# Fitting a minibinder to a metal-sensitive transcriptional regulator

How can a small protein cover a long hydrophobic surface while satisfying the charges beside it? This site on a metal-sensitive transcriptional regulator from Bacillota poses that problem: its leucines and valines invite nonpolar packing, while nearby acidic and basic groups need water or a polar partner.

Target sequence: MSEDLFELDNIVPELMRRLKRIEGQARGIQGMLEAGRGCEEIVTQVAALRAAVQQVGVAMVGCLLENSLRRSLETGADTSEAVTKAKKLLSKL

Starting minibinder, 84 residues: SEELEEARETFERVLDESGMSDASKRRLRAIMELIENPEESGLSEEAIVKLKRFIAAFIKLISEFFDDPELKEEVERRILRLLR

Computed backbone of the complex, before any changes:
């Protein structure tokens, strides 16, 4: 099987960009608090922030599972332990 | 086929809602394409079975994470047909 299918890409730069956006969202909420914006509006933005952070976690679990598949195809290693670990990690999010 | 098209539609919905990296989505789509066209893949039957099991496990895990009963039922019905 070609290594190109599972060649590591620049997941780190993508996630760093997402984290910078998350940082900006948090600052936006600080600004809303300083401006006295309404509670409902702020809770909506907090929910969006939580979702964005959660998605970074999902992306990392995806990376873990993809690496497990690559090892299985290269060496015959079993993937069941990685699936169990992924489920456990997802439950923390 | 109509069943394959439905499975692909559900697969794409899960990927788009997942928050997976763009690179991961591309790789998962490439794997799905190999599964859809196994004779053109150049892969052994054993490798195709592993890819099918991986996709099924992966999509099921992600759908369970969202805790959406309708999506979970759709995944079970449509994606598991792909593995038969």
């Amino acid at each position: 099987m070609s290594e190109d299918l599972f060649e590591l890409d620049n997941i780190v730069p993508e996630l760093m960009r997402r984290l910078k956006r998350i940082e900006g969202q948090a600052r936006g909420i600080q600004g809303m608090l300083e401006a006295g914006r309404g509670c409902e509006e702020i809770v909506t933005q907090v929910a969006a922030l939580r979702a964005a952070v959660q998605q970074v976690g999902v992306a990392m679990v995806g990376c873990l599972l993809e690496n497990s598949l690559r090892r299985s195809l290269e060496t015959g290693a079993d993937t069941s332990e990685a699936v169990t670990k992924a489920k456990k990690l997802l439950s923390k999010l | 086929s109509e069943e394959l098209e439905e499975a692909r539609e559900t697969f794409e919905r899960v990927l788009d809602e997942s928050g997976m990296s763009d690179a991961s989505k591309r790789r998962l789509r490439a794997i799905m394409e190999l599964i859809e066209n196994p004779e053109e893949s150049g892969l052994s039957e054993e490798a195709i079975v592993k890819l099918k099991r991986f996709i099924a496990a992966f999509i099921k895990l992600i759908s369970e994470f969202f805790d959406d009963p309708e999506l979970k039922e759709e995944v079970e019905r449509r994606i598991l047909r792909l593995l038969r």

All structures and binding effects here are computed predictions that only experiments could confirm.

In the starting model, the binder's third helix lays Leu51, Phe54, Phe58, Leu61 and Phe65 along the hydrophobic surface. The backbone of its Gly19, Met20 and Asp22 hydrogen-bonds to target Arg18 and Glu14, and its Arg27 forms salt bridges with target Asp9 and Glu66.

Each round makes replacements in the parent, the best design so far, and is compared with it. Residues belong to the binder unless marked as the target's.

## Round 1: Ile31Phe, Ile62Trp, Phe65Tyr

Together, Ile31Phe, Ile62Trp and Phe65Tyr are predicted to impair binding. In the parent, both isoleucines only graze the target, while Phe65 rests against target Gln54, Val58, Leu90 and Leu93. Larger rings may crowd the interface, and a hydroxyl may be costly to bury, but the variant has no reliable pose to show this. The parent stays.

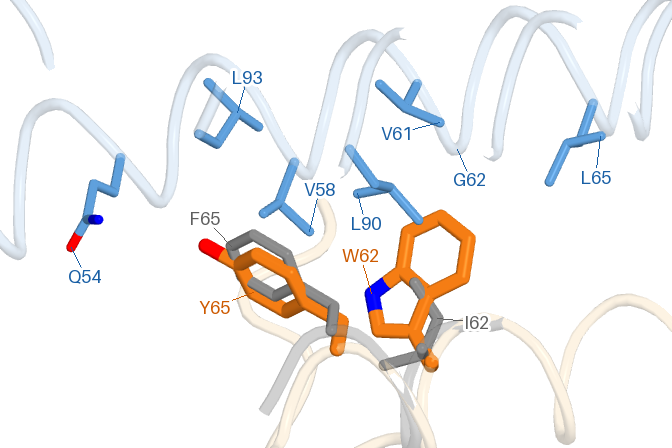
Phe65Tyr and Ile62Trp near target Gln54, Val58, Leu90 and Leu93, with old side chains gray, new ones orange and target residues blue. Each close-up shows one of several predicted models, with close polar atoms joined by dashes; the discussion ignores those that don't recur across predictions.

## Round 2: Leu43Ser, Phe58Trp, Glu64Ile

The variant with Leu43Ser, Phe58Trp and Glu64Ile ranks worse and is dropped. Of the original residues, only Phe58 has a steady partner, target Leu65. Tryptophan may be too bulky there, although the variant cannot be placed with confidence and the other replacements could affect the binder's own fold.

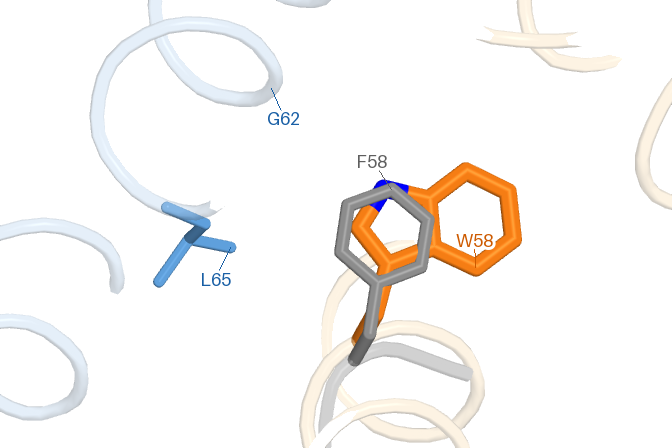
Phe58Trp beside target Gly62 and Leu65.

## Round 3: Gly19Tyr, Phe54Tyr, Phe58Lys

Gly19Tyr, Phe54Tyr and Phe58Lys are expected to reduce affinity sharply, so none is kept. The parent's two phenylalanines cover target Leu65, with Phe54 also reaching target Glu66 and Leu69. No dependable pose emerges. Plausibly, lysine brings a charge onto a nonpolar patch, or losing glycine strains the loop that holds target Arg18.

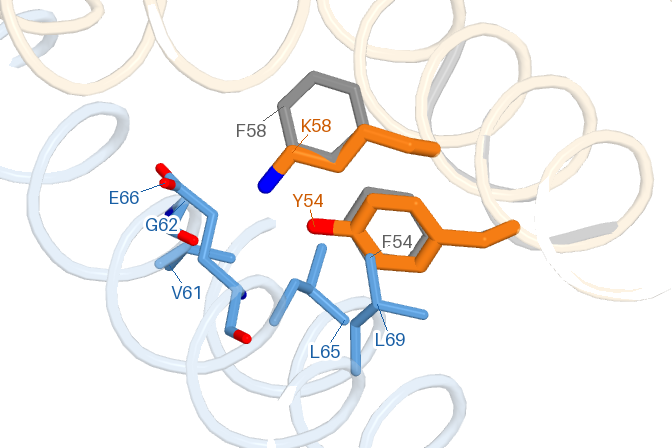
Phe54Tyr and Phe58Lys laid onto the parent's pose, near target Leu65, Glu66 and Leu69.

## Round 4: Ala23Lys, Ser24Arg, Leu61Met

With Ala23Lys, Ser24Arg and Leu61Met, the design is predicted to bind worse. In the parent, which stays, Ala23 skims target Asp9 and Glu14, Ser24 hydrogen-bonds to target Glu66, and Leu61 meets target Val83 and Lys87. Positive charges look attractive beside these acids, but long side chains may not fit where short ones do. The new contacts are uncertain.

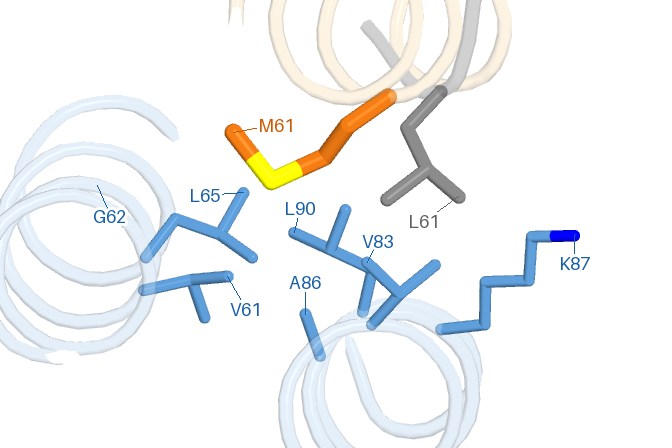
Leu61Met among target Val83, Ala86, Lys87 and Leu90.

## Round 5: Arg27Leu, Ile31Ala, Leu61Ala

Combining Arg27Leu, Ile31Ala and Leu61Ala gives a design that ranks far worse and is discarded. Its pose is unresolved, but leucine cannot reproduce the salt bridges of Arg27 with target Asp9 and Glu66. The alanines probably also give up packing, particularly that of Leu61 against target Val83 and Lys87.

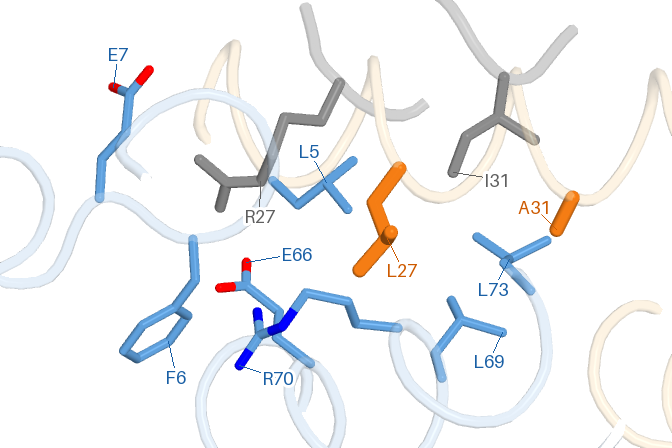
Arg27Leu and Ile31Ala near target Leu5, Phe6, Glu66 and Leu69.

## Round 6: Met20Leu, Phe66Tyr

Met20Leu and Phe66Tyr are predicted to improve binding, and both enter the parent. Leu20 keeps the backbone hydrogen bond to target Arg18 and the packing against target Val58, though not against target Gly62. Tyr66 brushes target Gln55 and Val58, where phenylalanine has no steady contact. The less flexible leucine may settle the loop, but neither replacement is tested alone.

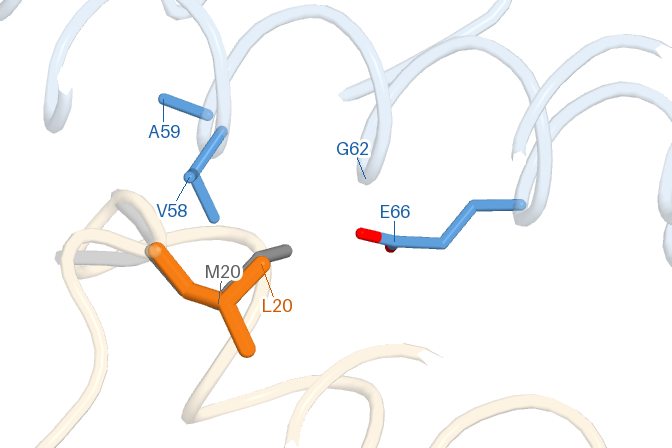
Met20Leu beside target Val58, Ala59 and Gly62.

## Round 7: Phe54Tyr, Leu61Ile

The pair Phe54Tyr and Leu61Ile ranks worse and is left behind. Tyr54 still covers target Leu65 and Leu69 and adds a hydrogen bond to the former's backbone, but no longer lies against target Glu66. Ile61 keeps leucine's partners. A new hydrogen bond need not repay the cost of stripping water from a hydroxyl, and isoleucine may suit the helix less well.

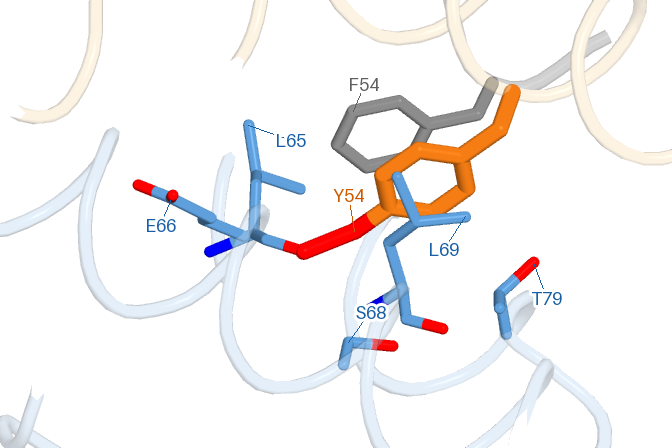
Phe54Tyr with target Leu65, Glu66 and Leu69.

## Round 8: Ser21Tyr, Asp22Tyr, Ala57Glu

Ser21Tyr, Asp22Tyr and Ala57Glu are expected to reduce affinity, so the parent stands. Tyr21 extends its contacts from target Ile11 to target Glu14 and Cys63, but position 22 loses its backbone hydrogen bond and packing with target Glu14. That loss may outweigh any relief from separating two negative charges. Glu57, like alanine, only skims target Val83.

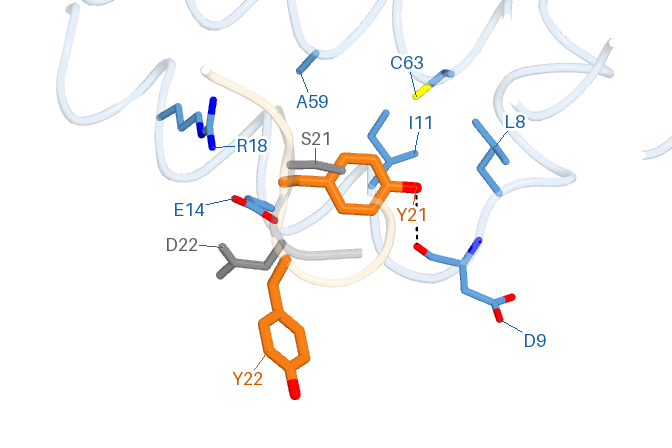
Ser21Tyr and Asp22Tyr near target Ile11, Glu14 and Cys63.

## Round 9: Glu17Ile, Ala47Gln

The design carrying Glu17Ile and Ala47Gln is predicted to bind better and becomes the parent. Ile17 gains a glancing contact with target Gln55, while position 47 has no steady partner before or after. These contacts do not explain the gain.

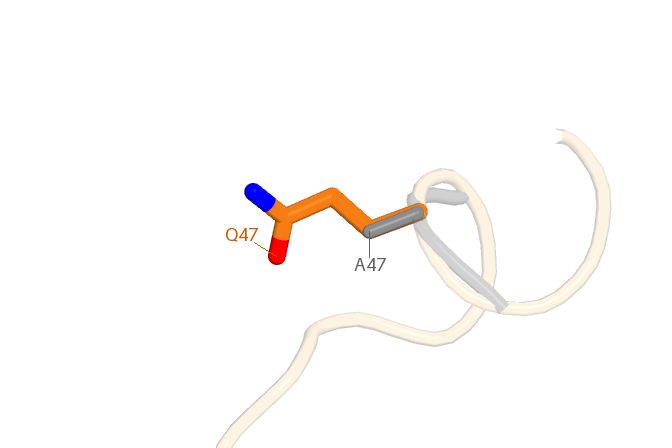
Ala47Gln, with no target residue close enough to draw.

## Round 10: Ala23Gly, Phe54His, Lys60Met

Ala23Gly, Phe54His and Lys60Met are expected to enhance affinity, and all carry forward. His54 keeps a ring against target Leu65 and Leu69, Gly23 lightly touches target Asp9 and Glu14, and Met60 makes no lasting contact. Elsewhere, Arg26 gains a salt bridge with target Asp9, and Ile31 and Leu34 settle against target Leu5, while Leu51 leaves target Leu73. The benefit may come from a repositioned second helix.

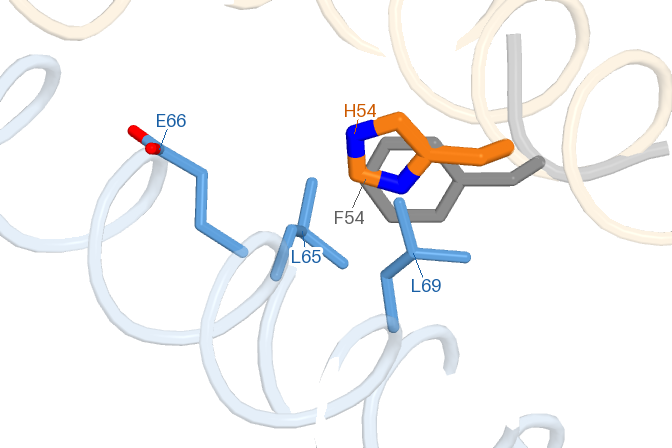
Phe54His beside target Leu65, Glu66 and Leu69.

## Round 11: Ala30Ile, Leu43Phe, Ile59Ala

With Ala30Ile, Leu43Phe and Ile59Ala, the design ranks better and takes over as parent. Ile30 presses against target Asp4, and position 43, previously without a steady partner, reaches target Met1 and Leu5. Ala59 stays off the interface. Leu61 gains target Leu90, while the recent Arg26 and Leu34 contacts disappear. Larger nonpolar side chains plausibly help by covering the target's N-terminal segment.

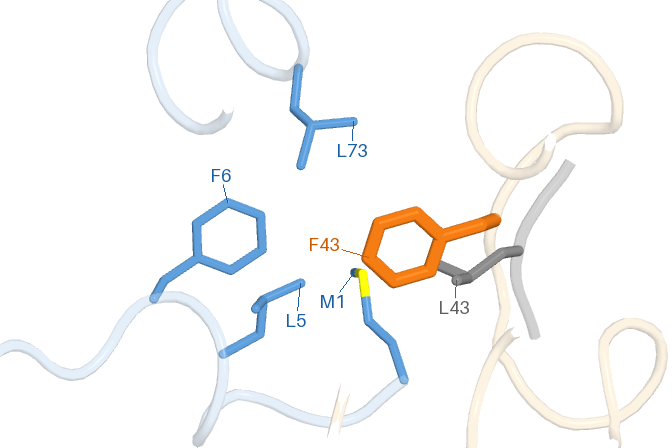
Leu43Phe near target Met1, Leu5, Phe6 and Leu73.

## Round 12: Val49Glu, Lys50Ile, Ile79Leu

Val49Glu, Lys50Ile and Ile79Leu leave predicted binding about the same and are not adopted. Ile50 exchanges lysine's hydrogen bonds to target Ser72 for packing, and still meets target Leu73. Leu51 and Leu61 gain target Leu73 and Leu65, respectively, so nonpolar contact may offset the lost bonds. Positions 49 and 79 remain without steady partners.

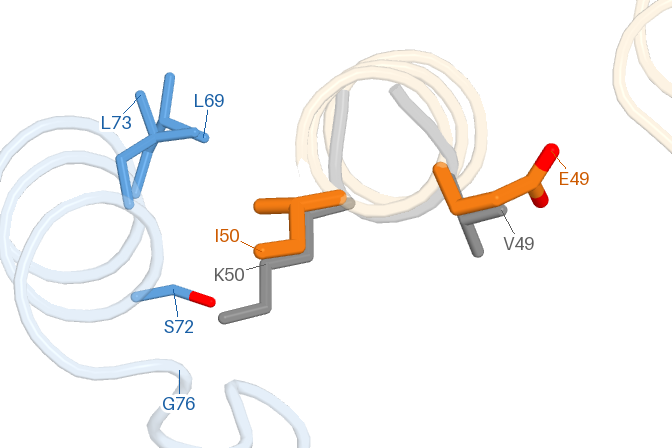
Lys50Ile and Val49Glu, with target Leu69, Ser72 and Leu73.

## Round 13: Ser18Leu, Gly19Gln, Ser24His

Ser18Leu, Gly19Gln and Ser24His are predicted to impair binding severely and are set aside. Leu18 remains marginal, and Gln19 keeps the bond to target Arg18 while adding one to target Gln55. However, His24 trades serine's hydrogen bond to target Glu66 for packing. Leu20, Ser21 and Asp22 also lose interactions with target Val58, Ile11 and Glu14, respectively, suggesting that added bulk displaces the loop.

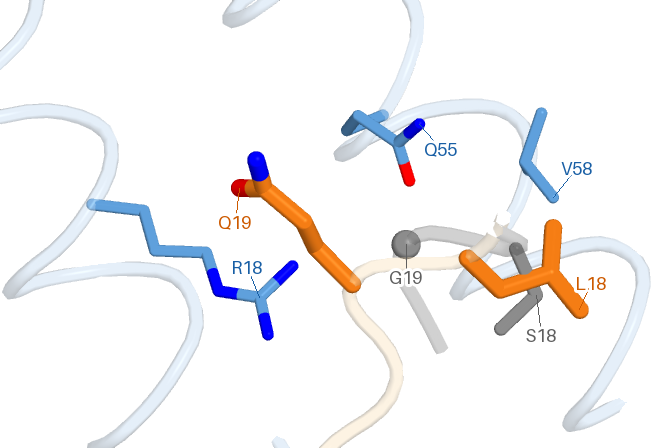
Gly19Gln and Ser18Leu near target Arg18, Gln55 and Val58.

## Round 14: Arg27His, His54Pro, Tyr66Gln

The combination of Arg27His, His54Pro and Tyr66Gln ranks far worse, leaving the parent in place. Without a trustworthy pose, the explanation rests on chemistry. Histidine is shorter than arginine and mostly neutral, so the salt bridges probably vanish. Proline removes the ring covering target Leu65 and Leu69 and may kink the third helix. Tyr66 has only light contacts to lose.

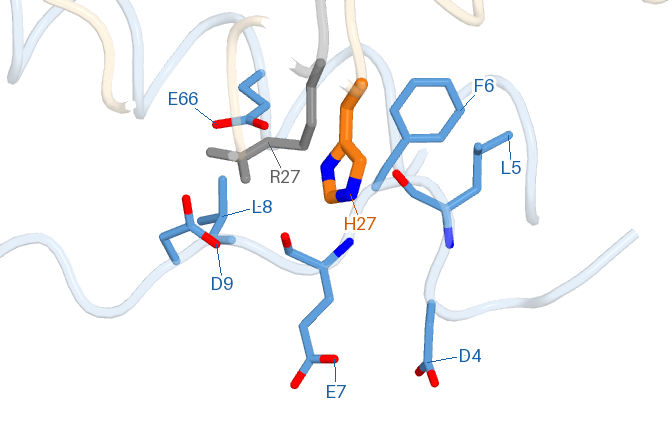
Arg27His near target Leu5, Asp9 and Glu66.

## Round 15: Glu45Pro, Lys50Ile

Expected affinity is essentially unchanged by Glu45Pro and Lys50Ile, and the parent is retained. Position 45 has no steady target contact either way. Ile50 again swaps hydrogen bonding to target Ser72 for packing, with the same gains at Leu51 and Leu61 as in round 12.

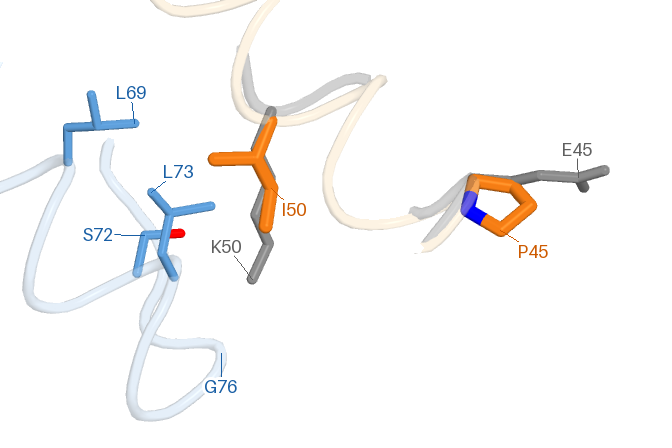
Lys50Ile and Glu45Pro, with target Ser72 and Leu73.

## Round 16: Ile17Val, Leu20Asn, Asp22Ala

The variant bearing Ile17Val, Leu20Asn and Asp22Ala is predicted to bind much worse and is rejected. Asn20 loses the backbone bond to target Arg18 and the packing against target Val58. Ala22 lets go of target Glu14, Val17 makes no steady contact, and Ser21, Ile30 and Leu61 also lose packing. Backbone bonds can evidently be lost through side-chain changes, probably because side chains position the loop.

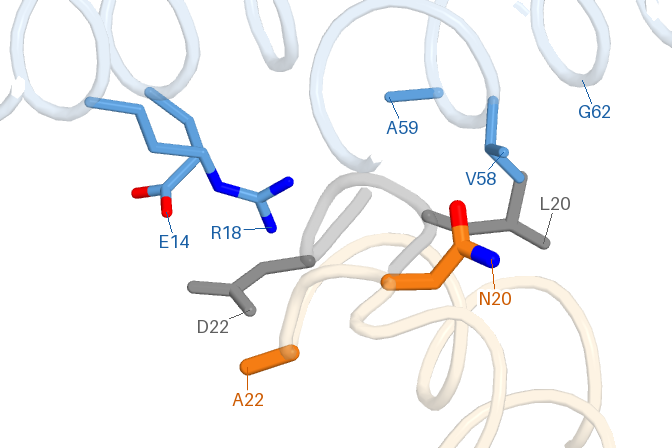
Leu20Asn and Asp22Ala near target Glu14, Arg18 and Val58.

## Round 17: Lys50Ile, Arg53Lys

With Lys50Ile and Arg53Lys, the design ranks about level with the parent, which stays. Ile50 once more lies against target Ser72 and Leu73 without lysine's hydrogen bonds, and position 53 keeps its charge without engaging the target. The repeated result suggests that position 50 accepts either chemistry.

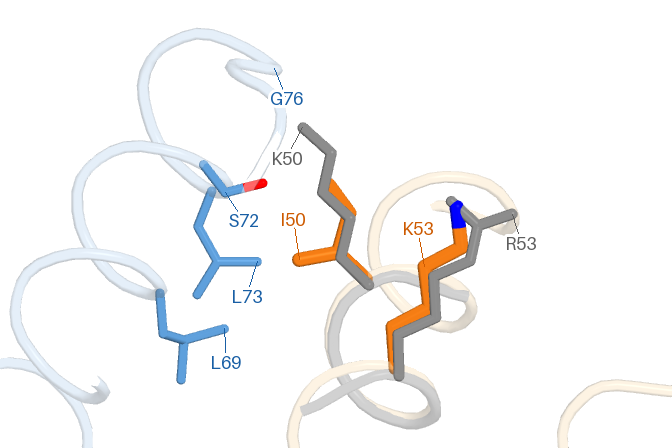
Lys50Ile and Arg53Lys, with target Leu69, Ser72 and Leu73.

## Round 18: Arg53Lys, Ala56Gly

Arg53Lys and Ala56Gly make little difference to predicted binding and are not kept. Neither position steadily touches the target before or after. Lys50 loses its hydrogen bond to the backbone of target Ser72, another sign that this bond may contribute little.

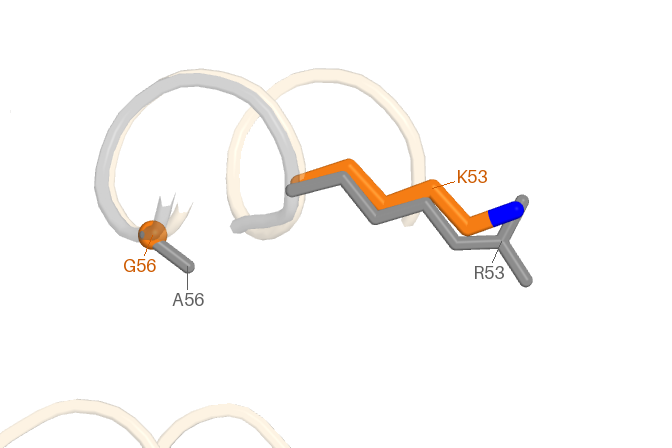
Arg53Lys and Ala56Gly, with no target residue near enough to show.

## The resulting design

The best design comes from round 11 and ranks far better than the start. It carries Glu17Ile, Met20Leu, Ala23Gly, Ala30Ile, Leu43Phe, Ala47Gln, Phe54His, Ile59Ala, Lys60Met and Phe66Tyr.

Final sequence: SEELEEARETFERVLDISGLSDGSKRRLRIIMELIENPEESGFSEEQIVKLKRHIAAFAMLISEFYDDPELKEEVERRILRLLR

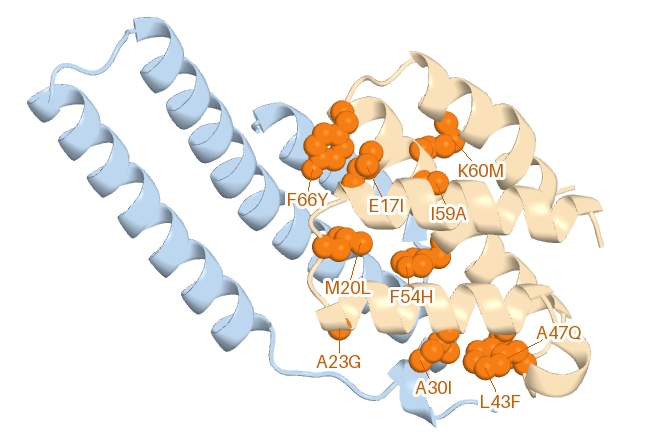
The final complex, with the target pale blue, the binder pale orange and side chains that differ from the start as orange spheres.

## What this target wants from a binder

Because replacements come in groups, preferences at single positions are inferences. At the polar edge, the predictions favor a compact turn whose backbone reaches target Arg18 and Glu14: glycine at 19, leucine at 20 against target Val58, and short polar residues at 21, 22 and 24. They also favor keeping Arg27 between target Asp9 and Glu66.

Along the third helix, the favored pattern is leucine at 51 and 61, phenylalanine at 58 and 65, and a modest ring such as histidine at 54, over target Leu65 and Leu69. Nonpolar side chains at 30, 31 and 43 extend the interface across the target's N-terminal segment, while position 50 tolerates lysine or isoleucine.

The predictions disfavor combinations that crowd the turn, make position 20 polar, remove the charge at 27, or put larger rings, lysine or proline on the third helix's hydrophobic face.